User: The target is a SAUR family protein from Pentapetalae.
Target sequence: MAKKEEAAGGRRRAPKGHFVVYVGNEMKRFVVPISYLHNPMFQQLLNNAADEYGYSNQNGIVLPCDVSTFNSLISFLGNN
Starting antibody Fv, its heavy (HC) and light (LC) chains each numbered sequentially: VH: QITLKESGPTLVKPTQTLTLTCTFSGFSLSDPKVAVSWIRQPPGKALEWLASIFGGRRKEYNPSLKSRLTVTKDTSKNQVVLTMTNMDPVDTATYYCARTGPPPSVYWGQGTLVTVSS VL: DIQMTQSPSSLSTSVGDRVTITCRASQDISDNLAWYQQKPGKAPKLLIYDADNLASGVASRFSGSGSGTDFTFTISSLQPEDVATYFCQQSYTDSRTFGQGTKLEIK

Computed backbone of the complex, before any changes:
Amino acid sequence: MAKKEEAAGGRRRAPKGHFVVYVGNEMKRFVVPISYLHNPMFQQLLNNAADEYGYSNQNGIVLPCDVSTFNSLISFLGNN
Amino acid sequence: QITLKESGPTLVKPTQTLTLTCTFSGFSLSDPKVAVSWIRQPPGKALEWLASIFGGRRKEYNPSLKSRLTVTKDTSKNQVVLTMTNMDPVDTATYYCARTGPPPSVYWGQGTLVTVSS
Amino acid sequence: DIQMTQSPSSLSTSVGDRVTITCRASQDISDNLAWYQQKPGKAPKLLIYDADNLASGVASRFSGSGSGTDFTFTISSLQPEDVATYFCQQSYTDSRTFGQGTKLEIK
């Protein structure tokens, strides 16, 4: 299950076995399990992100969806 | 230090196209985690989000105004440009540009009042 | 669009008083709610993000609570410099929407 992490004044590295994504117009930071990289629905979202932003190397992944859409996906992945 | 400043006409006639420029410093729109947004506030009324443009190619528009809005950027000049077509007196407002990004922080320009009148 | 309804529209109270402002979303937005302070002629200033997190550099007398549809903003002890209009804003969907504001004055 993705965990919301609140970091006033700075970015923190994700816990072991997790990575960071940024979602929505305000770039809300989410920490998600690396296991999500194996799920086809999550992979499609990452492919959409690459298409929107290009393949430029970057620290943290920006997803082209709002928080409501992301929460729906995360809820589905947590149930599977 | 992060700063933003809006510039453009302060008086526009109905039906004309408004073009506003946000000039900023202290950050770059090459980072896809950073966005510049346009928000307006009619006198005495609520703020209304218009559009956002990110590092990379991503743009988002207020769906109720999308047909009238275009946002572009020039990363070499540290500028974002908003174009809004078919202006009407109800579009009279203070127009702000603002930068968002992690950590949660928002930097606003001082705003520019645009009056739409015959 | 998600409608944000603020209450009250205005409030007049004394220095040192506890101030409470509410914001109601037309649908569940989880904790995706911010509070802004805006003084006349100035841009808004972020005070609270994600319903209950104090923004950097913001005084500890400001706080927020709530989740879902009902949110509360509190000033524990009103100071003279807190005279302003306060707005809530949802960021759950891309079409961000703002409350109409609450004008706070000192008696």

Advisor: All structures and binding outcomes here are computed predictions, not measurements.

User: For the first trial, tell me if HC p.Gly55Ala with p.Pro102Lys compromises binding.

Advisor: It doesn't; predicted binding strengthens, making this the baseline. HC Ala55 rests against target Tyr53, which glycine only grazed. HC Lys102 keeps proline's contact with target Tyr22 and also reaches Met27, hydrogen-bonding to its backbone. HC Ser37 gains a hydrogen bond to target Asn25. Either mutation could be responsible.

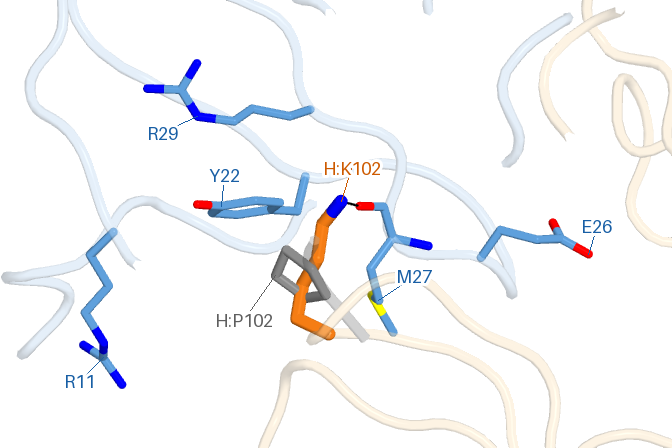
HC p.Pro102Lys near target Tyr22 and Met27, with the old side chain gray, the new orange and target residues blue. Each close-up shows one of several predicted models, with close polar atoms joined by dashes; the text follows the consensus of the predictions, so the two can differ.

User: For LC p.Tyr92Leu with p.Thr93Arg, which way does binding move?

Advisor: Downward: predicted binding deteriorates. LC Leu92 keeps the backbone bonds to target Val67 and Ser68 but loses tyrosine's contact with Asn71, so the ring's reach may matter. LC Arg93, like threonine, only skims the target.

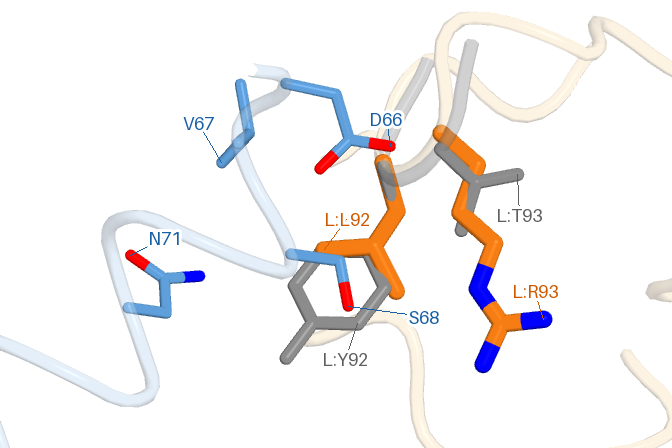
LC p.Tyr92Leu and p.Thr93Arg near target Val67, Ser68 and Asn71.

User: Does HC p.Pro32Ile with p.Glu60Thr compromise binding relative to the baseline?

Advisor: No, it's a predicted improvement, and both carry forward. HC Ile32 lies against target Tyr53 and Val62, as proline did, while HC position 60 has no lasting contact either way. Isoleucine may fit that hydrophobic patch better, but the contacts don't explain the gain.

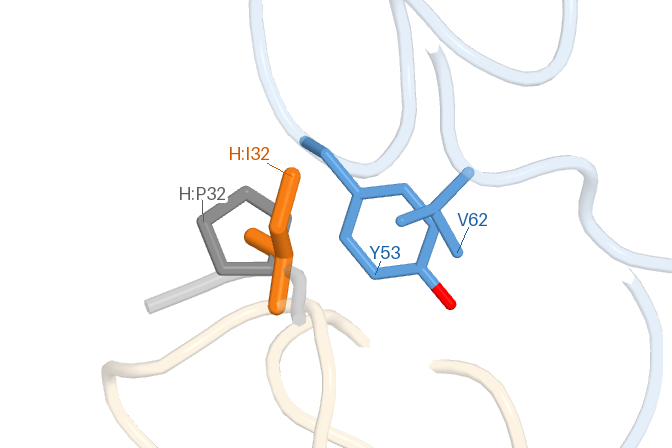
HC p.Pro32Ile beside target Tyr53 and Val62.

User: Would adopting HC p.Pro103Tyr with LC p.Asp94Asn improve our hit?

Advisor: No, it's a predicted setback. HC Tyr103 reaches target Glu26 and Lys28, which proline didn't, and LC Asn94 removes a like-charge pairing with target Asp66 while bonding to Asn25. However, HC Ser37 and Ser52 lose their hydrogen bonds to target Asn25, and HC Arg57 its salt bridge to target Glu52. Those losses may outweigh the gains.

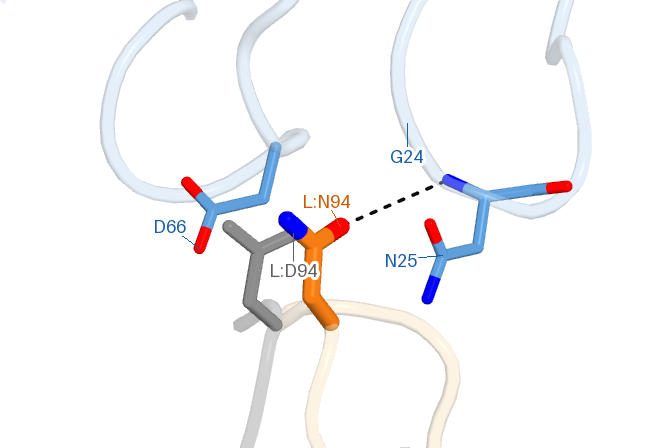
LC p.Asp94Asn near target Asn25 and Asp66.

User: Tell me if HC p.Ser37Thr with p.Phe54Leu compromises binding.

Advisor: Yes, predicted binding suffers badly. HC Thr37 loses serine's hydrogen bond to target Asn25, and HC Leu54 only brushes target Asn25 and Met27, where phenylalanine sat closely. This pocket seems sensitive to shape even when the chemistry stays similar.

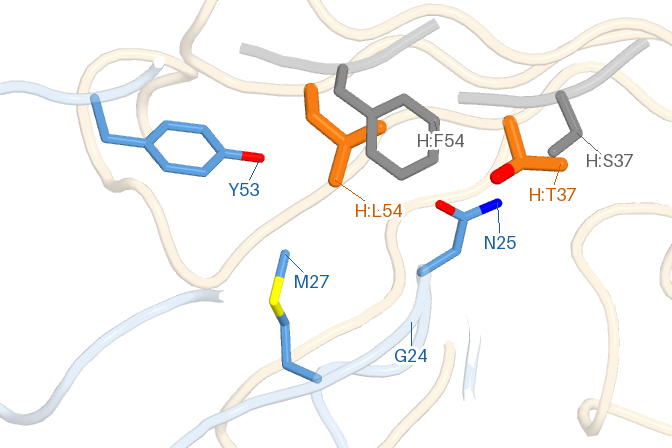
HC p.Ser37Thr and p.Phe54Leu around target Asn25 and Met27.

User: Give the direction of any change for HC p.Gly56Thr and p.Pro103Trp with LC p.Arg96Gln.

Advisor: Downward: modelled binding weakens. HC Thr56 gains contact with target Tyr53, but HC Ile32 and Ala55 lose theirs. HC Trp103 newly reaches target Ala7, while neutral LC Gln96 gives up the salt bridge to target Glu26, apparently a poor exchange.

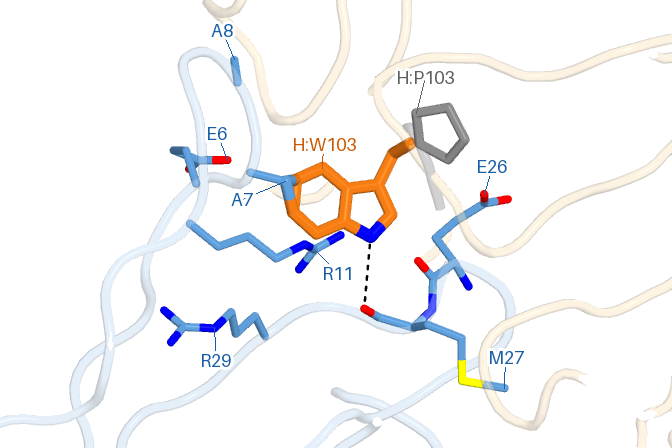
HC p.Pro103Trp near target Ala7 and Glu26.

User: Does LC p.Asp31Arg with p.Asp94Tyr compromise binding against the baseline?

Advisor: Yes, severely, in the prediction. Reversing the charge at LC position 31 removes its salt bridge to target Lys28. LC Tyr94 spreads beyond target Asp66 onto Gly24, Asn25 and Cys65, but HC Ser37 and Ser52 both release target Asn25, perhaps because the ring crowds it.

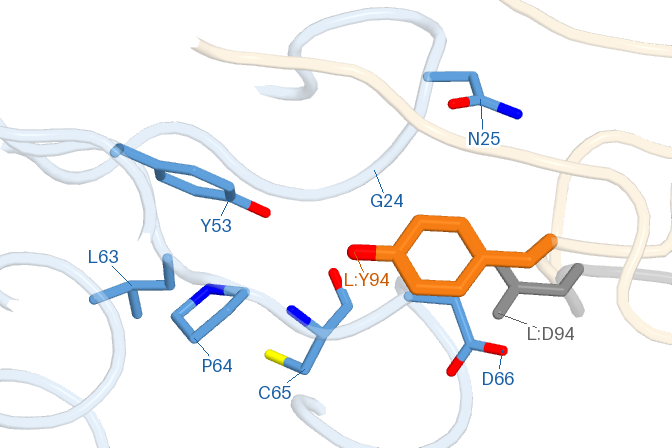
LC p.Asp94Tyr among target Asn25, Cys65 and Asp66.

User: Would switching to HC p.Phe54Leu with p.Thr100Asn improve our hit?

Advisor: No, a large setback is expected. HC Leu54 keeps contact with target Asn25 but loses Met27. HC Asn100 touches target Glu26 instead of bonding to the Asn25 backbone. Both trials with HC Leu54 fare badly, suggesting the aromatic ring matters, though neither isolates it.

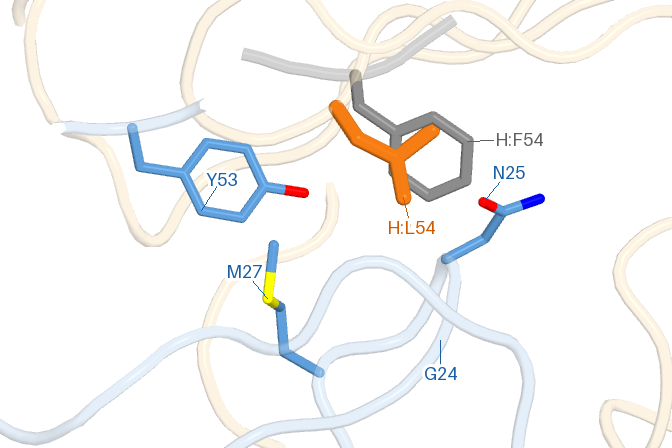
HC p.Phe54Leu beside target Asn25 and Met27.

User: Tell me if HC p.Gly56Ile with p.Arg57Leu compromises binding.

Advisor: Yes, computed binding falls sharply. HC Leu57 loses arginine's salt bridge and backbone hydrogen bond to target Glu52. HC Ile56 settles against target Tyr53 as HC Ala55 loses that contact. Hydrocarbon seems a poor substitute for positive charge at this acidic edge.

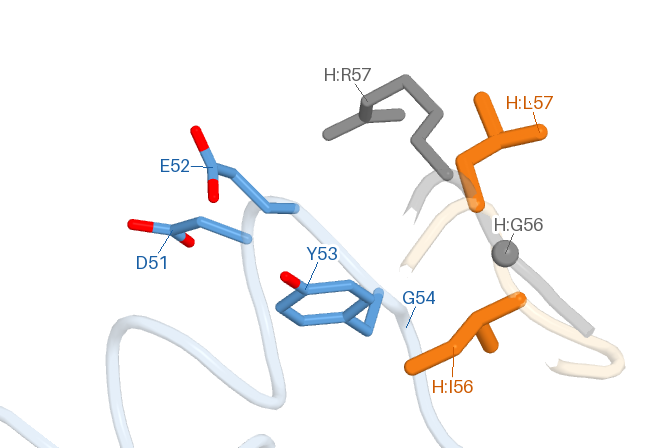
HC p.Gly56Ile and p.Arg57Leu near target Glu52 and Tyr53.

User: For HC p.Lys33Phe with p.Gly101Tyr, which way does binding go?

Advisor: Neither way: predicted binding is about the same, so the baseline stays. HC Phe33 lies against target Tyr22, Asn59 and Val62 but lacks lysine's hydrogen bond to the Asn59 backbone. HC Tyr101 finds no stable partner where glycine grazed the target. Added packing may offset lost hydrogen bonds, including those from HC Thr100 and Lys102.

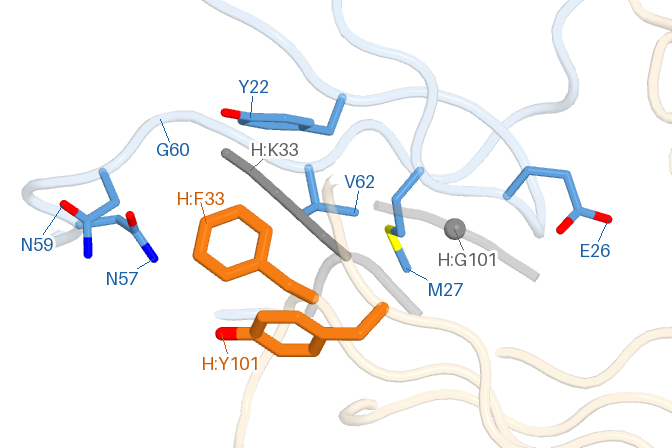
HC p.Lys33Phe and p.Gly101Tyr with target Tyr22, Asn59 and Val62.

User: Do HC p.Ser52Gln and p.Arg58Gln with LC p.Thr93Lys compromise binding?

Advisor: Yes, the prediction is far worse. In the baseline, HC Ser52 bonds to target Asn25, HC Arg58 engages target Glu52, Pro64 and Cys65, and LC Thr93 is peripheral. The variant can't be placed reliably on the target, so its contacts are unknown.

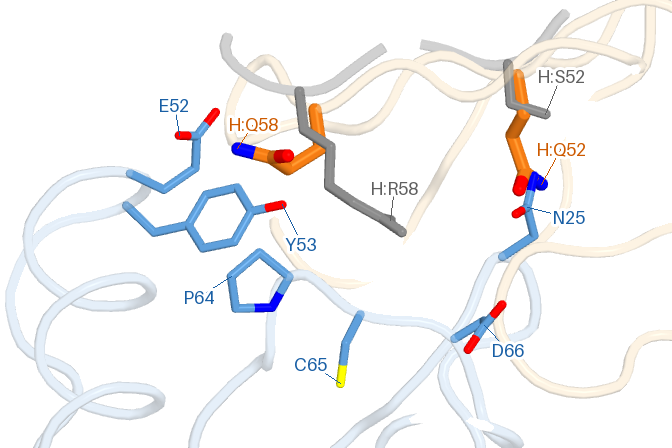
HC p.Ser52Gln and p.Arg58Gln, overlaid on the baseline pose, near target Asn25, Glu52 and Pro64.

User: Would HC p.Gly101Tyr with LC p.Asn32Leu improve our hit?

Advisor: No, it's a modelled setback. LC Leu32 replaces a hydrogen bond to target Lys28 with nonpolar contact against Lys28 and Val67, probably a poorer match for a charged residue. HC Tyr101 stays marginal, like glycine, while HC Lys102 loses its contact with target Tyr22 and its bond to Met27.

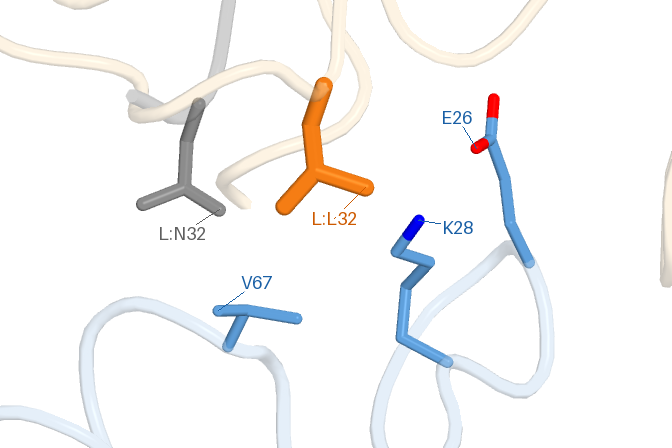
LC p.Asn32Leu near target Lys28 and Val67.

User: Tell me if HC p.Arg58Asn with LC p.Thr93Lys compromises binding.

Advisor: Yes, predicted binding is much worse, again without a trustworthy placement. Losing HC Arg58's long reach across target Pro64 and Cys65 is a plausible cause, but both trials that replace it also carry LC Lys93, so the blame can't be separated.

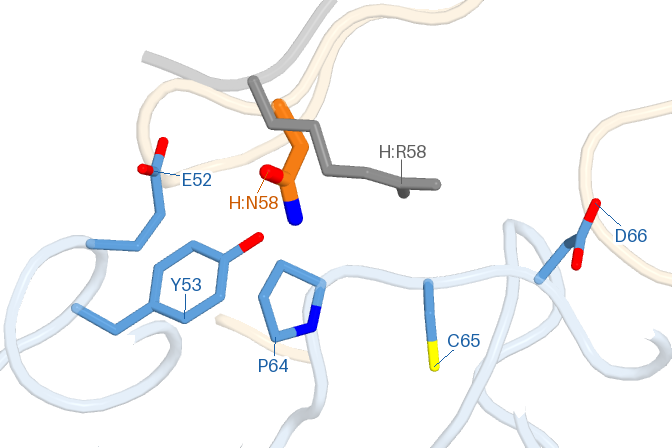
HC p.Arg58Asn, overlaid on the baseline pose, near target Pro64 and Cys65.

User: Indicate the direction for HC p.Pro104Asp with LC p.Ser91Arg and p.Ser95Thr.

Advisor: Upward: predicted binding improves, and this becomes the baseline. LC Arg91 adds a salt bridge to target Glu26, which serine merely touched. HC position 104 and LC position 95 make no lasting contact before or after. HC Lys102 trades target Tyr22 and Met27 for a backbone bond with Glu26. The salt bridge is the likeliest contributor, though it isn't tested alone.

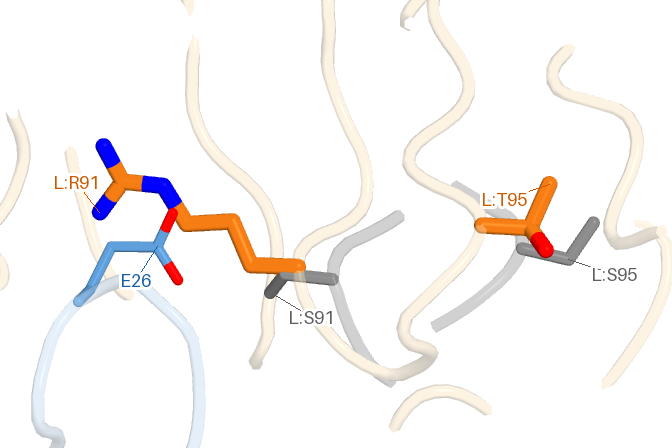
LC p.Ser91Arg and p.Ser95Thr with target Glu26.

User: Does HC p.Gly56Pro with LC p.Asp94Arg compromise binding relative to that baseline?

Advisor: Yes, by a large predicted margin. LC Arg94 removes the like-charge pairing with target Asp66 and keeps the backbone bond, but forms no salt bridge. HC Pro56 loses glycine's faint contacts, and HC Ile32 leaves target Tyr53 and Val62. Proline may distort a loop that needs glycine's flexibility.

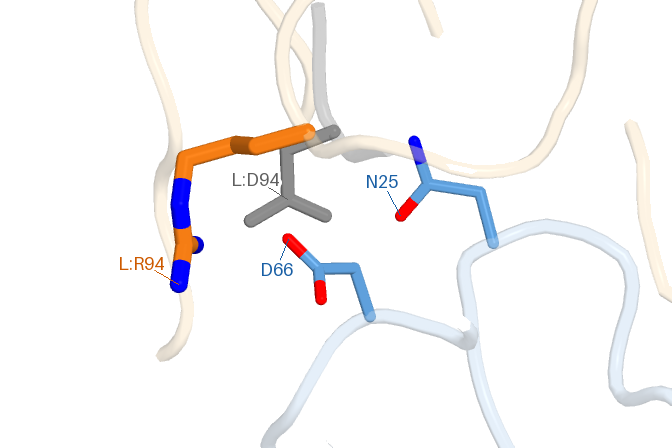
LC p.Asp94Arg near target Asn25 and Asp66.

User: Would HC p.Ser52Asn with LC p.Asn32Ser and p.Arg96Tyr improve our hit?

Advisor: No, it's a major predicted setback. HC Asn52 and LC Ser32 preserve the hydrogen bonds to target Asn25 and Lys28, respectively. LC Tyr96 touches target Glu26 but cannot replace the salt bridge, and HC Ser37 and Thr100 lose their bonds to target Asn25. The thinner polar network may explain the drop.

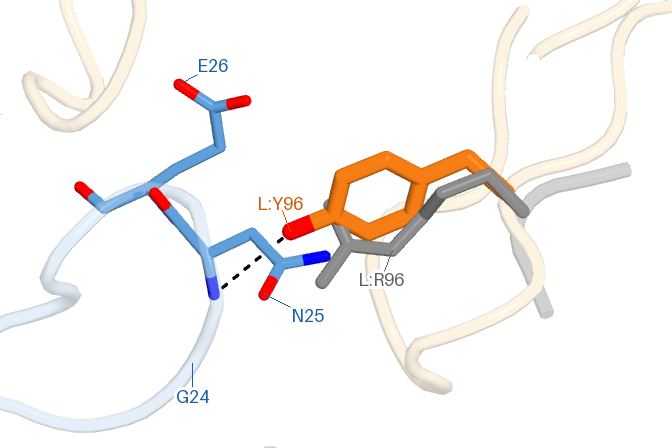
LC p.Arg96Tyr beside target Asn25 and Glu26.

User: Tell me if HC p.Gly101Ala with LC p.Arg96Trp compromises binding.

Advisor: Yes, binding is expected to weaken. HC Ala101, like glycine, hardly meets the target. LC Trp96 covers target Asn25 and Glu26 without arginine's salt bridge, and HC Ser37 again loses its hydrogen bond. Bulk apparently cannot stand in for charge here.

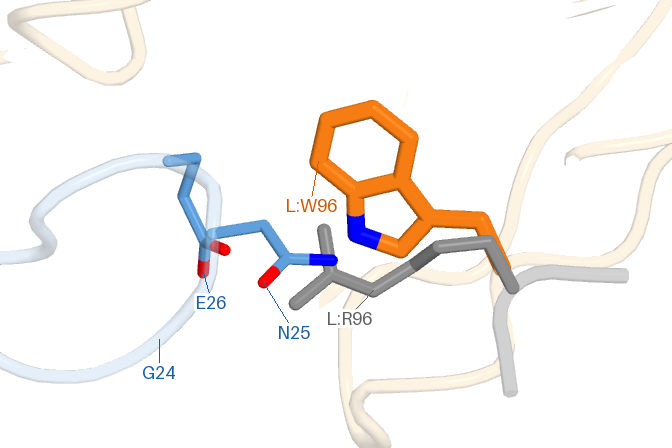
LC p.Arg96Trp beside target Asn25 and Glu26.

User: Which design is best overall?

Advisor: The one combining HC p.Pro32Ile, p.Gly55Ala, p.Glu60Thr, p.Pro102Lys and p.Pro104Asp with LC p.Ser91Arg and p.Ser95Thr. It is predicted to bind far better than the start, with a confidently modelled interface.
Final sequence: VH: QITLKESGPTLVKPTQTLTLTCTFSGFSLSDIKVAVSWIRQPPGKALEWLASIFAGRRKTYNPSLKSRLTVTKDTSKNQVVLTMTNMDPVDTATYYCARTGKPDSVYWGQGTLVTVSS VL: DIQMTQSPSSLSTSVGDRVTITCRASQDISDNLAWYQQKPGKAPKLLIYDADNLASGVASRFSGSGSGTDFTFTISSLQPEDVATYFCQQRYTDTRTFGQGTKLEIK

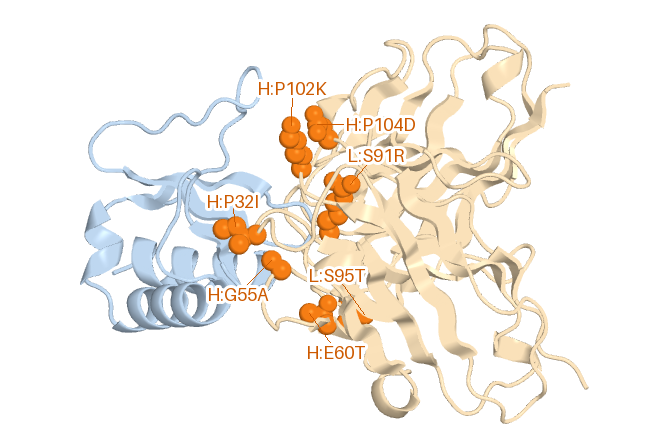
The final complex, with the target pale blue, the binder pale orange and side chains that differ from the start as orange spheres.

User: What does this target want from a binder?

Advisor: The predictions favor a close polar fit around target Asn25: small hydrogen-bonding side chains at HC Ser37, Ser52 and Thr100, with aromatic HC Phe54 alongside. They also favor complementary charges, with LC Arg91 and Arg96 at target Glu26, HC Arg57 at target Glu52, and LC Asp31 and Asp50 at target Lys4 and Lys28, supported by polar LC Asn32.

Around that core, they favor hydrophobic HC Ile32 and small Ala55 on target Tyr53, long HC Arg58 across target Pro64 and Cys65, and LC Tyr92 along target Val67 and Ser68.

They disfavor variants that replace HC Gly56 or LC Asp94, remove salt bridges, or gain contact at the expense of hydrogen bonds to target Asn25. Because every trial combines mutations, each single-position preference remains an inference.